# Editing a minibinder against RNA 2',3'-cyclic phosphodiesterase

The target is RNA 2',3'-cyclic phosphodiesterase from Bacillaceae.

Target sequence: MSDDAHYFIGIPIQEEYREWLVKWQETLKSFVDYRKWVHQNDFHITLRFLGGVPPEKLDRIKEELDSIKGTPLHLKVNGLNFFGKEDQPRVMYAEIERDEKILEFKTEIDEHLSALDIEREKRPYRPHITLAKKWAKGKLHLSKEALEHKIEGQKIFNLDVHQFNLYRVHPDREQKYHIIESYDLK

Starting binder sequence: MPLISESSRRTIREIAKFLARFVKNSGASREDGIRMGWGLLQKALKAFASLEYMDAYDLFEDELDRLLAQ

Here is the predicted structure of the unmutated complex.
């Protein structure tokens, strides 16, 4: 039975943008019915879920990630979207406009991990920043566009990405994601 | 946009039922149940992409908590 710690690779969100995303959450709470709202220090863009990883393999993953020679990314966050049922969507997220460089970067990560017999993901990569999850009881009555109009402040902004992280997941903490190692993009 | 098939959701619910009984019968902590469940999900739900695993973990935790509250 596996009791290995669980990890993922992701892009952190800088503090000033985290503050804007918190304001999105505060405004949207009146119009949607989610039980879990992502802690501001847990905002991220997932690059790769790793699941349970034994310690020896984790060391090899760190070596592969350290060898990546990626360059900074410049992403645009533009509005909201949802995963799940239209009237009770399981996940609400800040949408990231299609960007070829993050898609290429995701491919490069998967290539490095394949050297460790970690299979490439088969479905298209959909970068996003989760804001809330676990729909409660009500029904969503507003369109995506109507919800976007409720957002106070910036609802379109640029993210400059200069690092990515290896995170450990702690399921019972309020802040769930702990940075194990950071990697600079040059 | 549905993330996870009904078949996979059924697997998640069955794993949650198994672990709820284990936690109640053994006195294990909720966190122990969560970690064991995550391991079982990863083995049972092969070929998921990252987004699907993260949602499966959330569905499992929700169902486990519902069962533990009974």
């Amino acid at each position: 039975m596996s009791d290995d710690a669980h990890y993922f690779i992701g892009i952190p969100i800088q503090e000033e943008y985290r503050e804007w995303l918190v304001k999105w959450q505060e405004t949207l709470k009146s119009f949607v019915d989610y039980r879990k709202w992502v802690h501001q220090n847990d905002f991220h863009i997932t690059l790769r879920f790793l699941g349970g990883v034994p310690p020896e393999k984790l060391d090899r993953i760190k070596e592969e990630l350290d060898s990546i020679k990626g360059t900074p990314l410049h992403l645009k966050v533009n509005g909201l979207n949802f995963f799940g049922k239209e009237d009770q969507p399981r996940v609400m997220y800040a949408e990231i406009e299609r960007d070829e460089k993050i898609l290429e970067f995701k491919t490069e990560i998967d290539e490095h991990l394949s050297a460790l017999d970690i299979e490439r993901e088969k479905r298209p990569y959909r970068p996003h920043i989760t804001l809330a999850k676990k729909w409660a009881k009500g029904k969503l009555h507003l369109s995506k566009e109507a919800l976007e109009h409720k957002i106070e402040g910036q609802k379109i902004f640029n993210l400059d990405v200069h690092q990515f992280n290896l995170y450990r997941v702690h399921p019972d903490r309020e802040q769930k994601y702990h940075i194990i190692e950071s990697y600079d993009l040059k | 946009m549905p993330l996870i098939s009904e078949s996979s959701r059924r697997t998640i619910r069955e794993i949650a039922k198994f672990l709820a009984r284990f936690v109640k019968n053994s006195g294990a902590s909720r966190e122990d149940g969560i970690r064991m469940g995550w391991g079982l999900l990863q083995k049972a739900l092969k070929a998921f992409a990252s987004l699907e695993y993260m949602d499966a973990y959330d569905l499992f935790e929700d169902e486990l908590d519902r069962l533990l509250a009974q």

Every structure here is a prediction, and every binding outcome is inferred from those structures rather than measured.

## Design 1: P2E and M36K

With P2E and M36K, the design is expected to be a stronger binder than the starting one. In the binder's opening loop, Pro2 only grazes target Gly84. Glu2 rests against it, hydrogen-bonds to the backbone of target Lys85 and forms a salt bridge with target Arg90. On binder helix 2, Lys36 meets target Asp3, whereas methionine lay against target Met1. Both edits bring opposite charges together, so either could account for the gain. Both are carried forward.

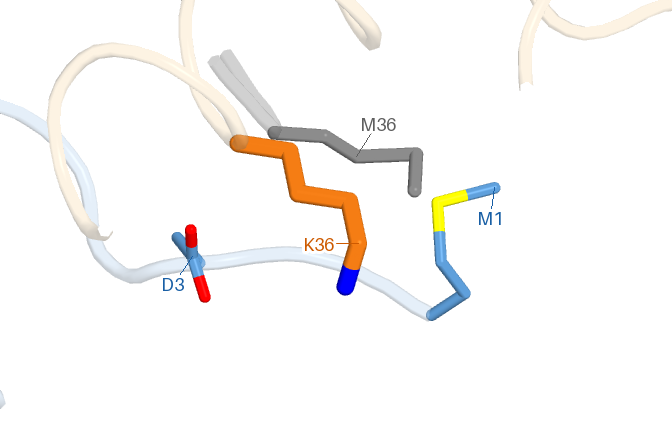
M36K beside target Met1 and Asp3, with the old side chain gray, the new one orange and target residues blue. Only one of the repeated predictions is pictured each time, with dashes for its possible hydrogen bonds; only those that persist from model to model count as bonds in the text.

## Design 2: E2P and K36F

E2P and K36F are expected to give a weaker binder than the best design so far. Restoring binder Pro2 gives up the contacts with target Gly84, Lys85 and Arg90, and proline has no charge to offer this basic patch. Binder Phe36 leaves target Asp3 for target Met1 and Ser2. Lost charge pairing at either site is a plausible cause, and neither edit is kept.

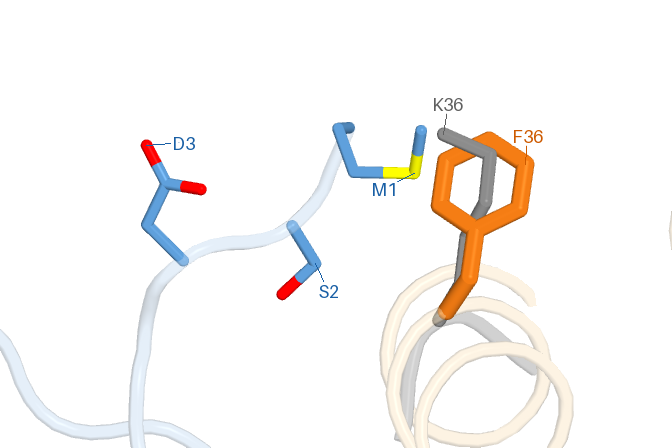
K36F beside target Met1, Ser2 and Asp3.

## Design 3: D58N and D62R

The design carrying D58N and D62R is expected to be a far weaker binder. In the best design so far, Asp58 on binder helix 3 forms a salt bridge with target Lys133, while binder Asp62 pairs with target Arg35 and Lys134. Asparagine removes a negative charge, and arginine puts a positive one opposite this basic cluster. That mismatch probably matters, but the edited binder cannot be placed reliably, so its contacts are unknown.

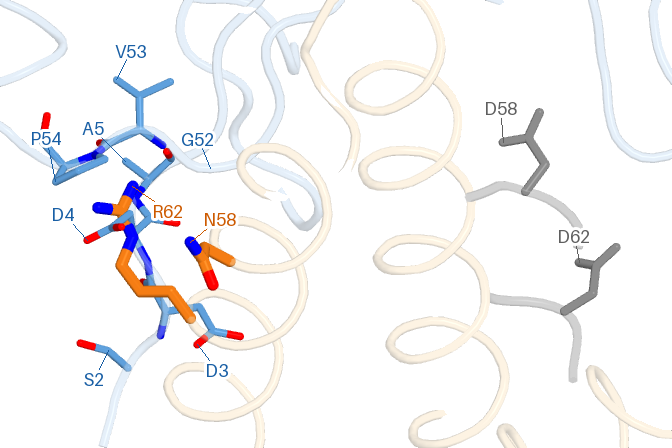
D62R and D58N laid onto the earlier design's pose, with target Ser2 to Ala5 and Gly52 to Pro54.

## Design 4: E2F and K36E

A much weaker binder is expected from E2F and K36E. Binder Phe2 lies against target Arg123, abandoning the glutamate's contacts with target Gly84, Lys85 and Arg90. Binder Glu36 touches target Met1 instead of target Asp3, whose negative charge it now shares. The aromatic contact may be a poor replacement for polar ones, or the charge reversal may repel; the effects cannot be separated.

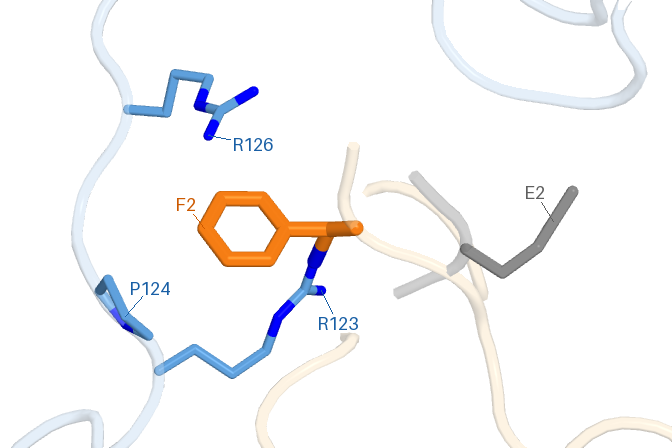
E2F with target Arg123, Pro124 and Arg126, the old binder laid onto the new pose.

## Design 5: E31D and S50N

After E31D and S50N, the design is expected to be a far weaker binder. Ser50, at the start of binder helix 3, hydrogen-bonds to the backbone of target Phe49 and holds target Glu121 through both side chain and backbone. The larger asparagine may not fit that arrangement. Aspartate at binder position 31 shortens the side chain beside target Pro171 while keeping a negative charge like that of target Asp172. No dependable pose emerges to test either explanation.

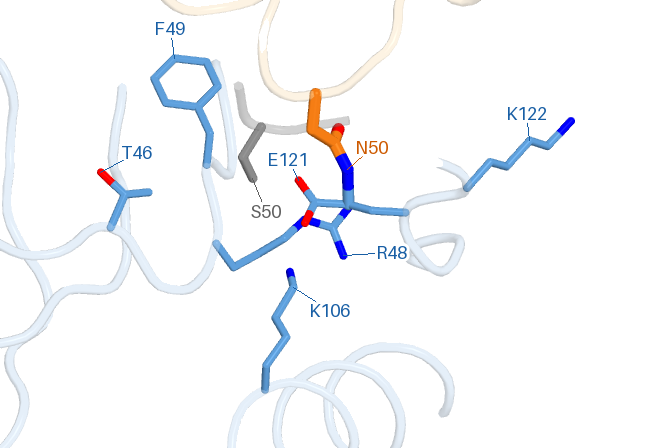
S50N among target residues including Arg48, Phe49 and Glu121.

## Design 6: R9K, E31L and A49D

R9K, E31L and A49D leave expected binding about where it was. Binder Arg9 sits near the like charge of target Arg90, whereas Lys9 has no consistent partner. Binder Leu31 stays against target Pro171 and Asp172, shedding both a charge conflict and a backbone hydrogen bond. Binder Asp49 touches target Arg123 as well as Glu121. Elsewhere, binder Gln42 loses its hydrogen bond to the backbone of target Leu50. Gains and losses may cancel, and the edits are not kept.

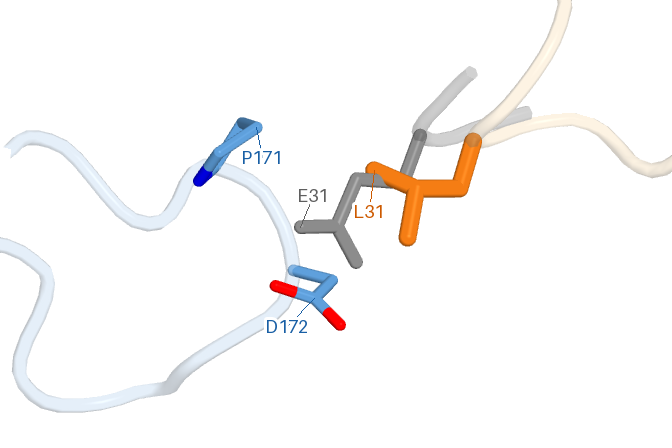
E31L beside target Pro171 and Asp172.

## Design 7: Q42E, L51A and D55E

Together, Q42E, L51A and D55E are expected to make a weaker binder. Trimming binder Leu51 to alanine removes its hydrophobic contact with target Phe83, a likely cost. Binder Glu42 retains the hydrogen bond to the backbone of target Gly52 but exchanges target Leu50 for His6 as a partner. Binder Glu55 preserves the salt bridge with target Arg90. Binder Arg35 also comes close to the positive target Arg168. Design 1 remains the best design so far.

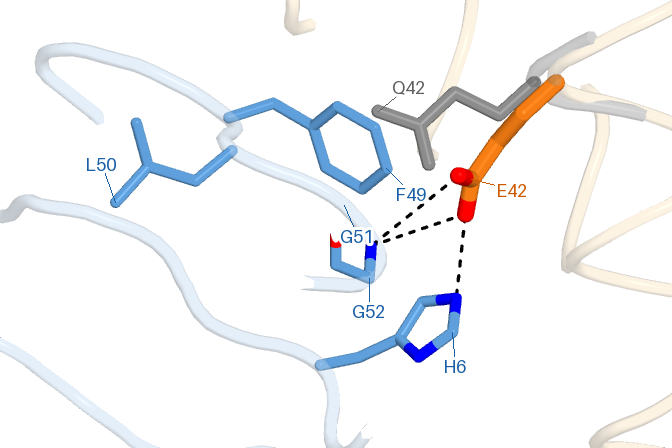
Q42E with target His6 and Phe49 to Gly52.

## Design 8: E31L, R35L and E52Q

The design with E31L, R35L and E52Q is expected to be a stronger binder. Binder Leu31 touches target Pro171 and Asp172 without placing acid against acid. Binder Arg35 only skims the target's N-terminal residues, whereas Leu35 settles against the nonpolar ring of target Pro171. Binder Gln52 replaces a salt bridge to target Arg123 with a hydrogen bond, and binder Glu2 loses its bridge to target Arg90.

A more hydrophobic face on helix 2 plausibly suits the proline. However, E31L also appears in design 6 without a net gain, and no edit is isolated here. All three are carried forward.

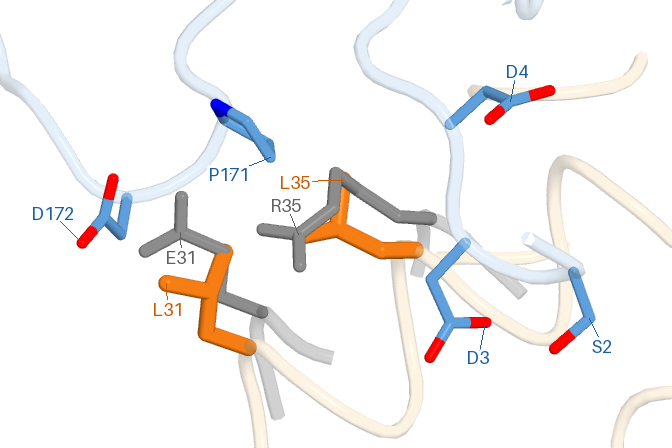
E31L and R35L with target Ser2 to Asp4, Pro171 and Asp172.

## Design 9: W38Y and M54D

W38Y and M54D yield what is expected to be a much weaker binder. Before the edits, binder Trp38 spans target His6, Val169 and Pro171, and binder Met54 lies against target Phe8 and Thr46. Tyrosine offers a smaller ring system, and aspartate brings a charge to a largely nonpolar site, where shedding water is costly. Either could disrupt the packing, though the new complex is too uncertain to show how.

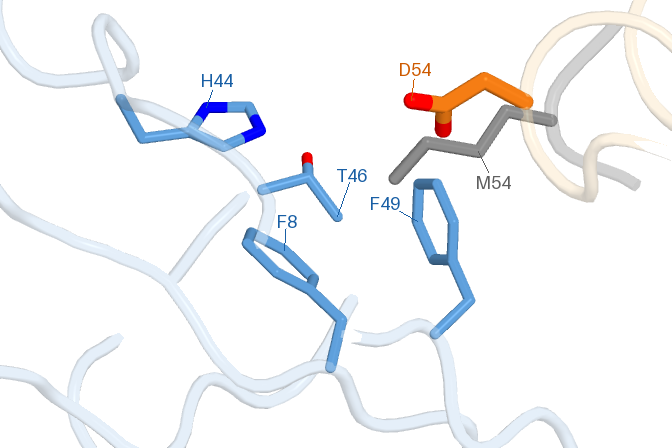
M54D with target Phe8, His44, Thr46 and Phe49.

## Design 10: D55S and D62Y

With D55S and D62Y, a far weaker binder is expected. Binder Asp55 pairs with target Arg90, and binder Asp62 with target Arg35 and Lys134. Neither serine nor tyrosine can form those salt bridges, and the edited binder finds no convincing placement. As in design 3, the result suggests that acidic side chains on helix 3 matter collectively.

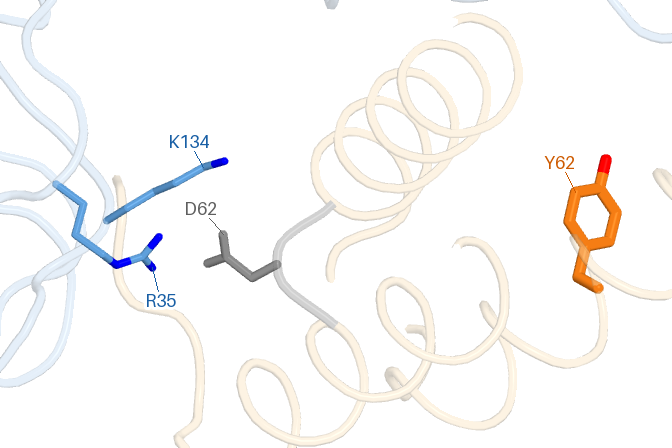
D62Y laid onto the earlier design's pose, with target Arg35 and Lys134.

## Design 11: K36M and Q52E

The design with K36M and Q52E is expected to bind about as well as the best design so far. Binder Met36 gives up the lysine's salt bridge with target Asp3 and merely brushes target Ser2. Meanwhile, binder Glu52 regains a bridge with target Arg123, as does binder Glu2 with target Arg90. These changes may offset one another, and neither Lys36 nor Gln52 appears indispensable to the binder. The edits are set aside.

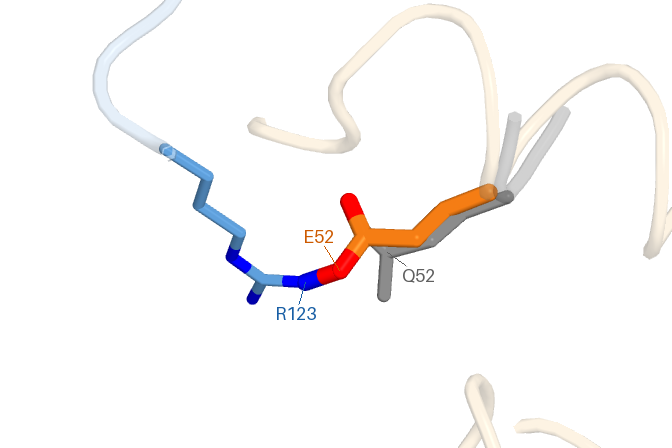
Q52E beside target Arg123.

## Design 12: L51I and M54F

L51I and M54F are expected to produce a stronger binder. Binder Ile51 keeps the leucine's contacts with target Phe83 and His128. Binder Phe54 retains target Phe8 and Thr46 and also reaches target Phe49. A broad, rigid ring may fill this aromatic site better than methionine, although the isoleucine could contribute too. Elsewhere, binder Glu2 gains a salt bridge with target Lys85, while binder Glu61 loses its bridge with target Lys134. Both edits are carried forward.

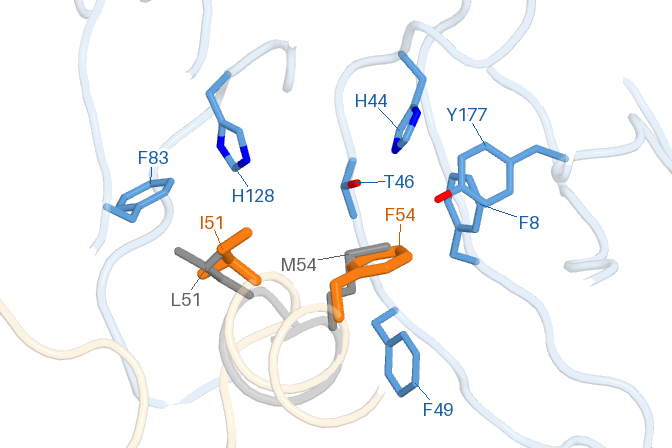
M54F and L51I among target residues including Phe8, Thr46, Phe49, Phe83 and His128.

## Design 13: Y53K and D55E

A weaker binder is expected after Y53K and D55E. Binder Tyr53 rests against target Phe49. Lys53 still touches that ring, but it lacks an aromatic face and brings a positive charge near target Arg48. Binder Glu55 keeps the salt bridge with target Arg90, so the lysine looks the likelier problem, though it is not tested alone. Other contacts shift in both directions, including loss of the hydrogen bond from binder Gln42 to target Leu50. Neither edit is kept.

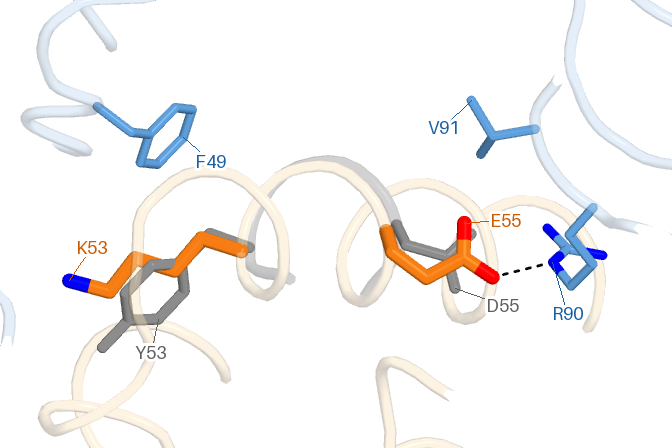
D55E and Y53K with target Phe49, Arg90 and Val91.

## Design 14: D32K and L35Q

The design bearing D32K and L35Q is expected to be a much weaker binder. Binder Asp32 has no regular partner, whereas Lys32 forms a salt bridge with target Asp3. Binder Leu35 lightly touches target Ser2, His6 and Pro171, and Gln35 brushes only the serine. Farther away, binder Glu2 loses its hold on target Lys85. These modest changes do not explain so large a drop.

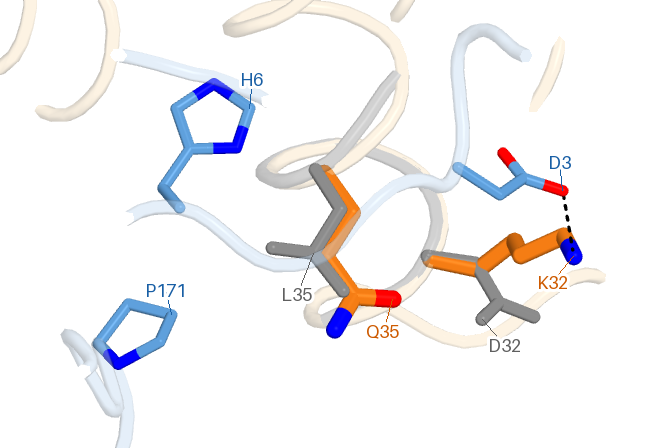
L35Q and D32K with target Asp3, His6 and Pro171.

## Design 15: A49D, Y53K and D55E

With A49D, Y53K and D55E, expected binding is about level with the best design so far. Binder Lys53 again sits near target Arg48, and binder Glu55 still pairs with target Arg90. In the loop before helix 3, binder Asp49 turns the alanine's simple contact with target Arg123 into a salt bridge and also touches target Glu121.

Only A49D separates this design from design 13, so it appears to recover the loss, plausibly through that bridge. With no net gain, the edits are not kept.

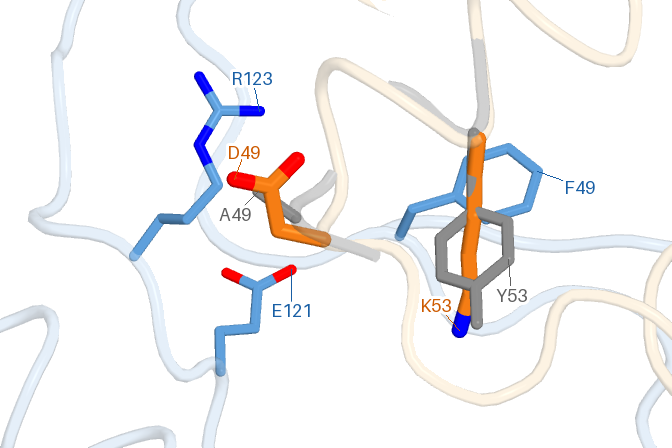
A49D and Y53K with target Phe49, Glu121 and Arg123.

## Design 16: D32K, K43E and Y53K

D32K, K43E and Y53K are expected to make a far weaker binder. Binder Asp32 and Lys43 have no lasting target contacts, while binder Tyr53 lies against target Phe49. Removing the tyrosine ring may contribute, but designs 13 and 15 do so at less cost. The charge reversals on helix 2 may therefore matter too. Without a trustworthy pose, the cause stays open.

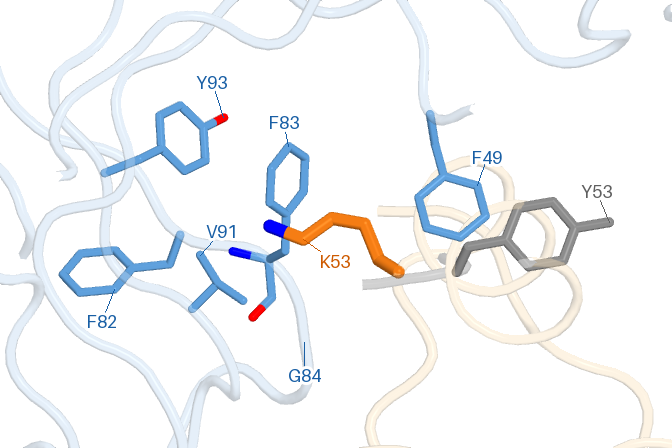
Y53K laid onto the earlier design's pose, with target residues including Phe49, Phe83 and Tyr93.

## Design 17: L35Q and Y53K

Pairing L35Q with Y53K gives a design expected to be a much weaker binder. More polar side chains replace binder Leu35, at the edge of target Pro171, and binder Tyr53, against target Phe49. The new arrangement cannot be modelled with confidence. Both designs containing L35Q fall sharply, hinting that the leucine matters more than its light contacts suggest, although each also carries another edit.

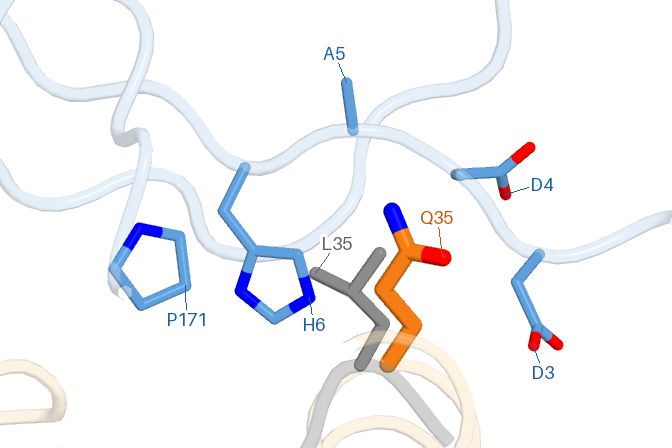
L35Q with target Asp3 to His6 and Pro171.

## Design 18: L31M and I51V

With L31M and I51V, the design is expected to be a weaker binder. Binder Met31 still meets target Pro171 and Asp172, and binder Val51 still meets target Phe83 and His128. Elsewhere, binder Glu2 loses its salt bridge with target Lys85. The smaller valine or more flexible methionine may fit less snugly, but the unchanged local partners do not settle the matter. Neither edit is kept.

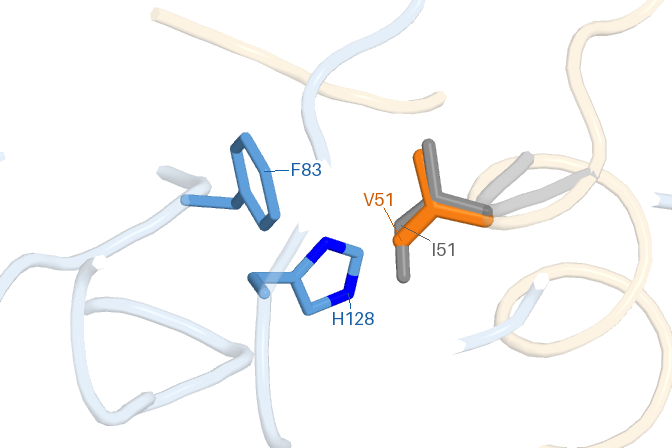
I51V beside target Phe83 and His128.

## The resulting binder: P2E, E31L, R35L, M36K, L51I, E52Q and M54F

Design 12 is the best overall, combining its own edits with those of designs 1 and 8. It is expected to be a far stronger binder than the starting design, and its interface is predicted with confidence.

Final binder sequence: MELISESSRRTIREIAKFLARFVKNSGASRLDGILKGWGLLQKALKAFASIQYFDAYDLFEDELDRLLAQ

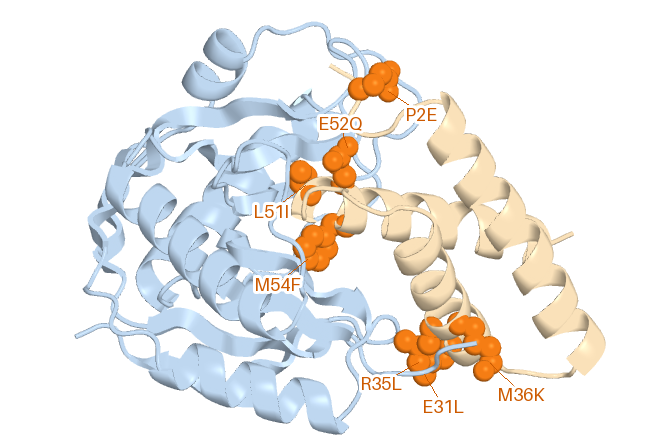
The whole final complex, with the target pale blue, the binder pale orange and side chains that differ from the start as orange spheres.

## What this target wants from a binder

The predictions favor substantial nonpolar side chains on helices 2 and 3. Binder Phe54 meets target Phe8, Thr46 and Phe49, with binder Tyr53 and Tyr57 also against that last ring. Binder Ile51 covers target Phe83 and His128. Binder Leu31, Ile34 and Trp38 gather around target Pro171, with binder Leu35 nearby.

Around this packing, they favor acids facing the target's basic residues: binder Asp55 at target Arg90, binder Asp58 at target Lys133, binder Asp62 at target Arg35 and Lys134, and binder Glu2 at target Lys85. Binder Gln42 and Ser50 supply hydrogen bonds to the target backbone, while binder position 52 can engage target Arg123 as either glutamine or glutamate.

Because edits come in groups, the cautions for single positions remain inferences. The predictions disfavor stripping acids from binder positions 2, 55, 58 and 62, shrinking the side chains at 38 and 51, and replacing Ser50 with asparagine. They also argue against glutamine at binder position 35, aspartate at 54, and lysine at 53 without a compensating contact.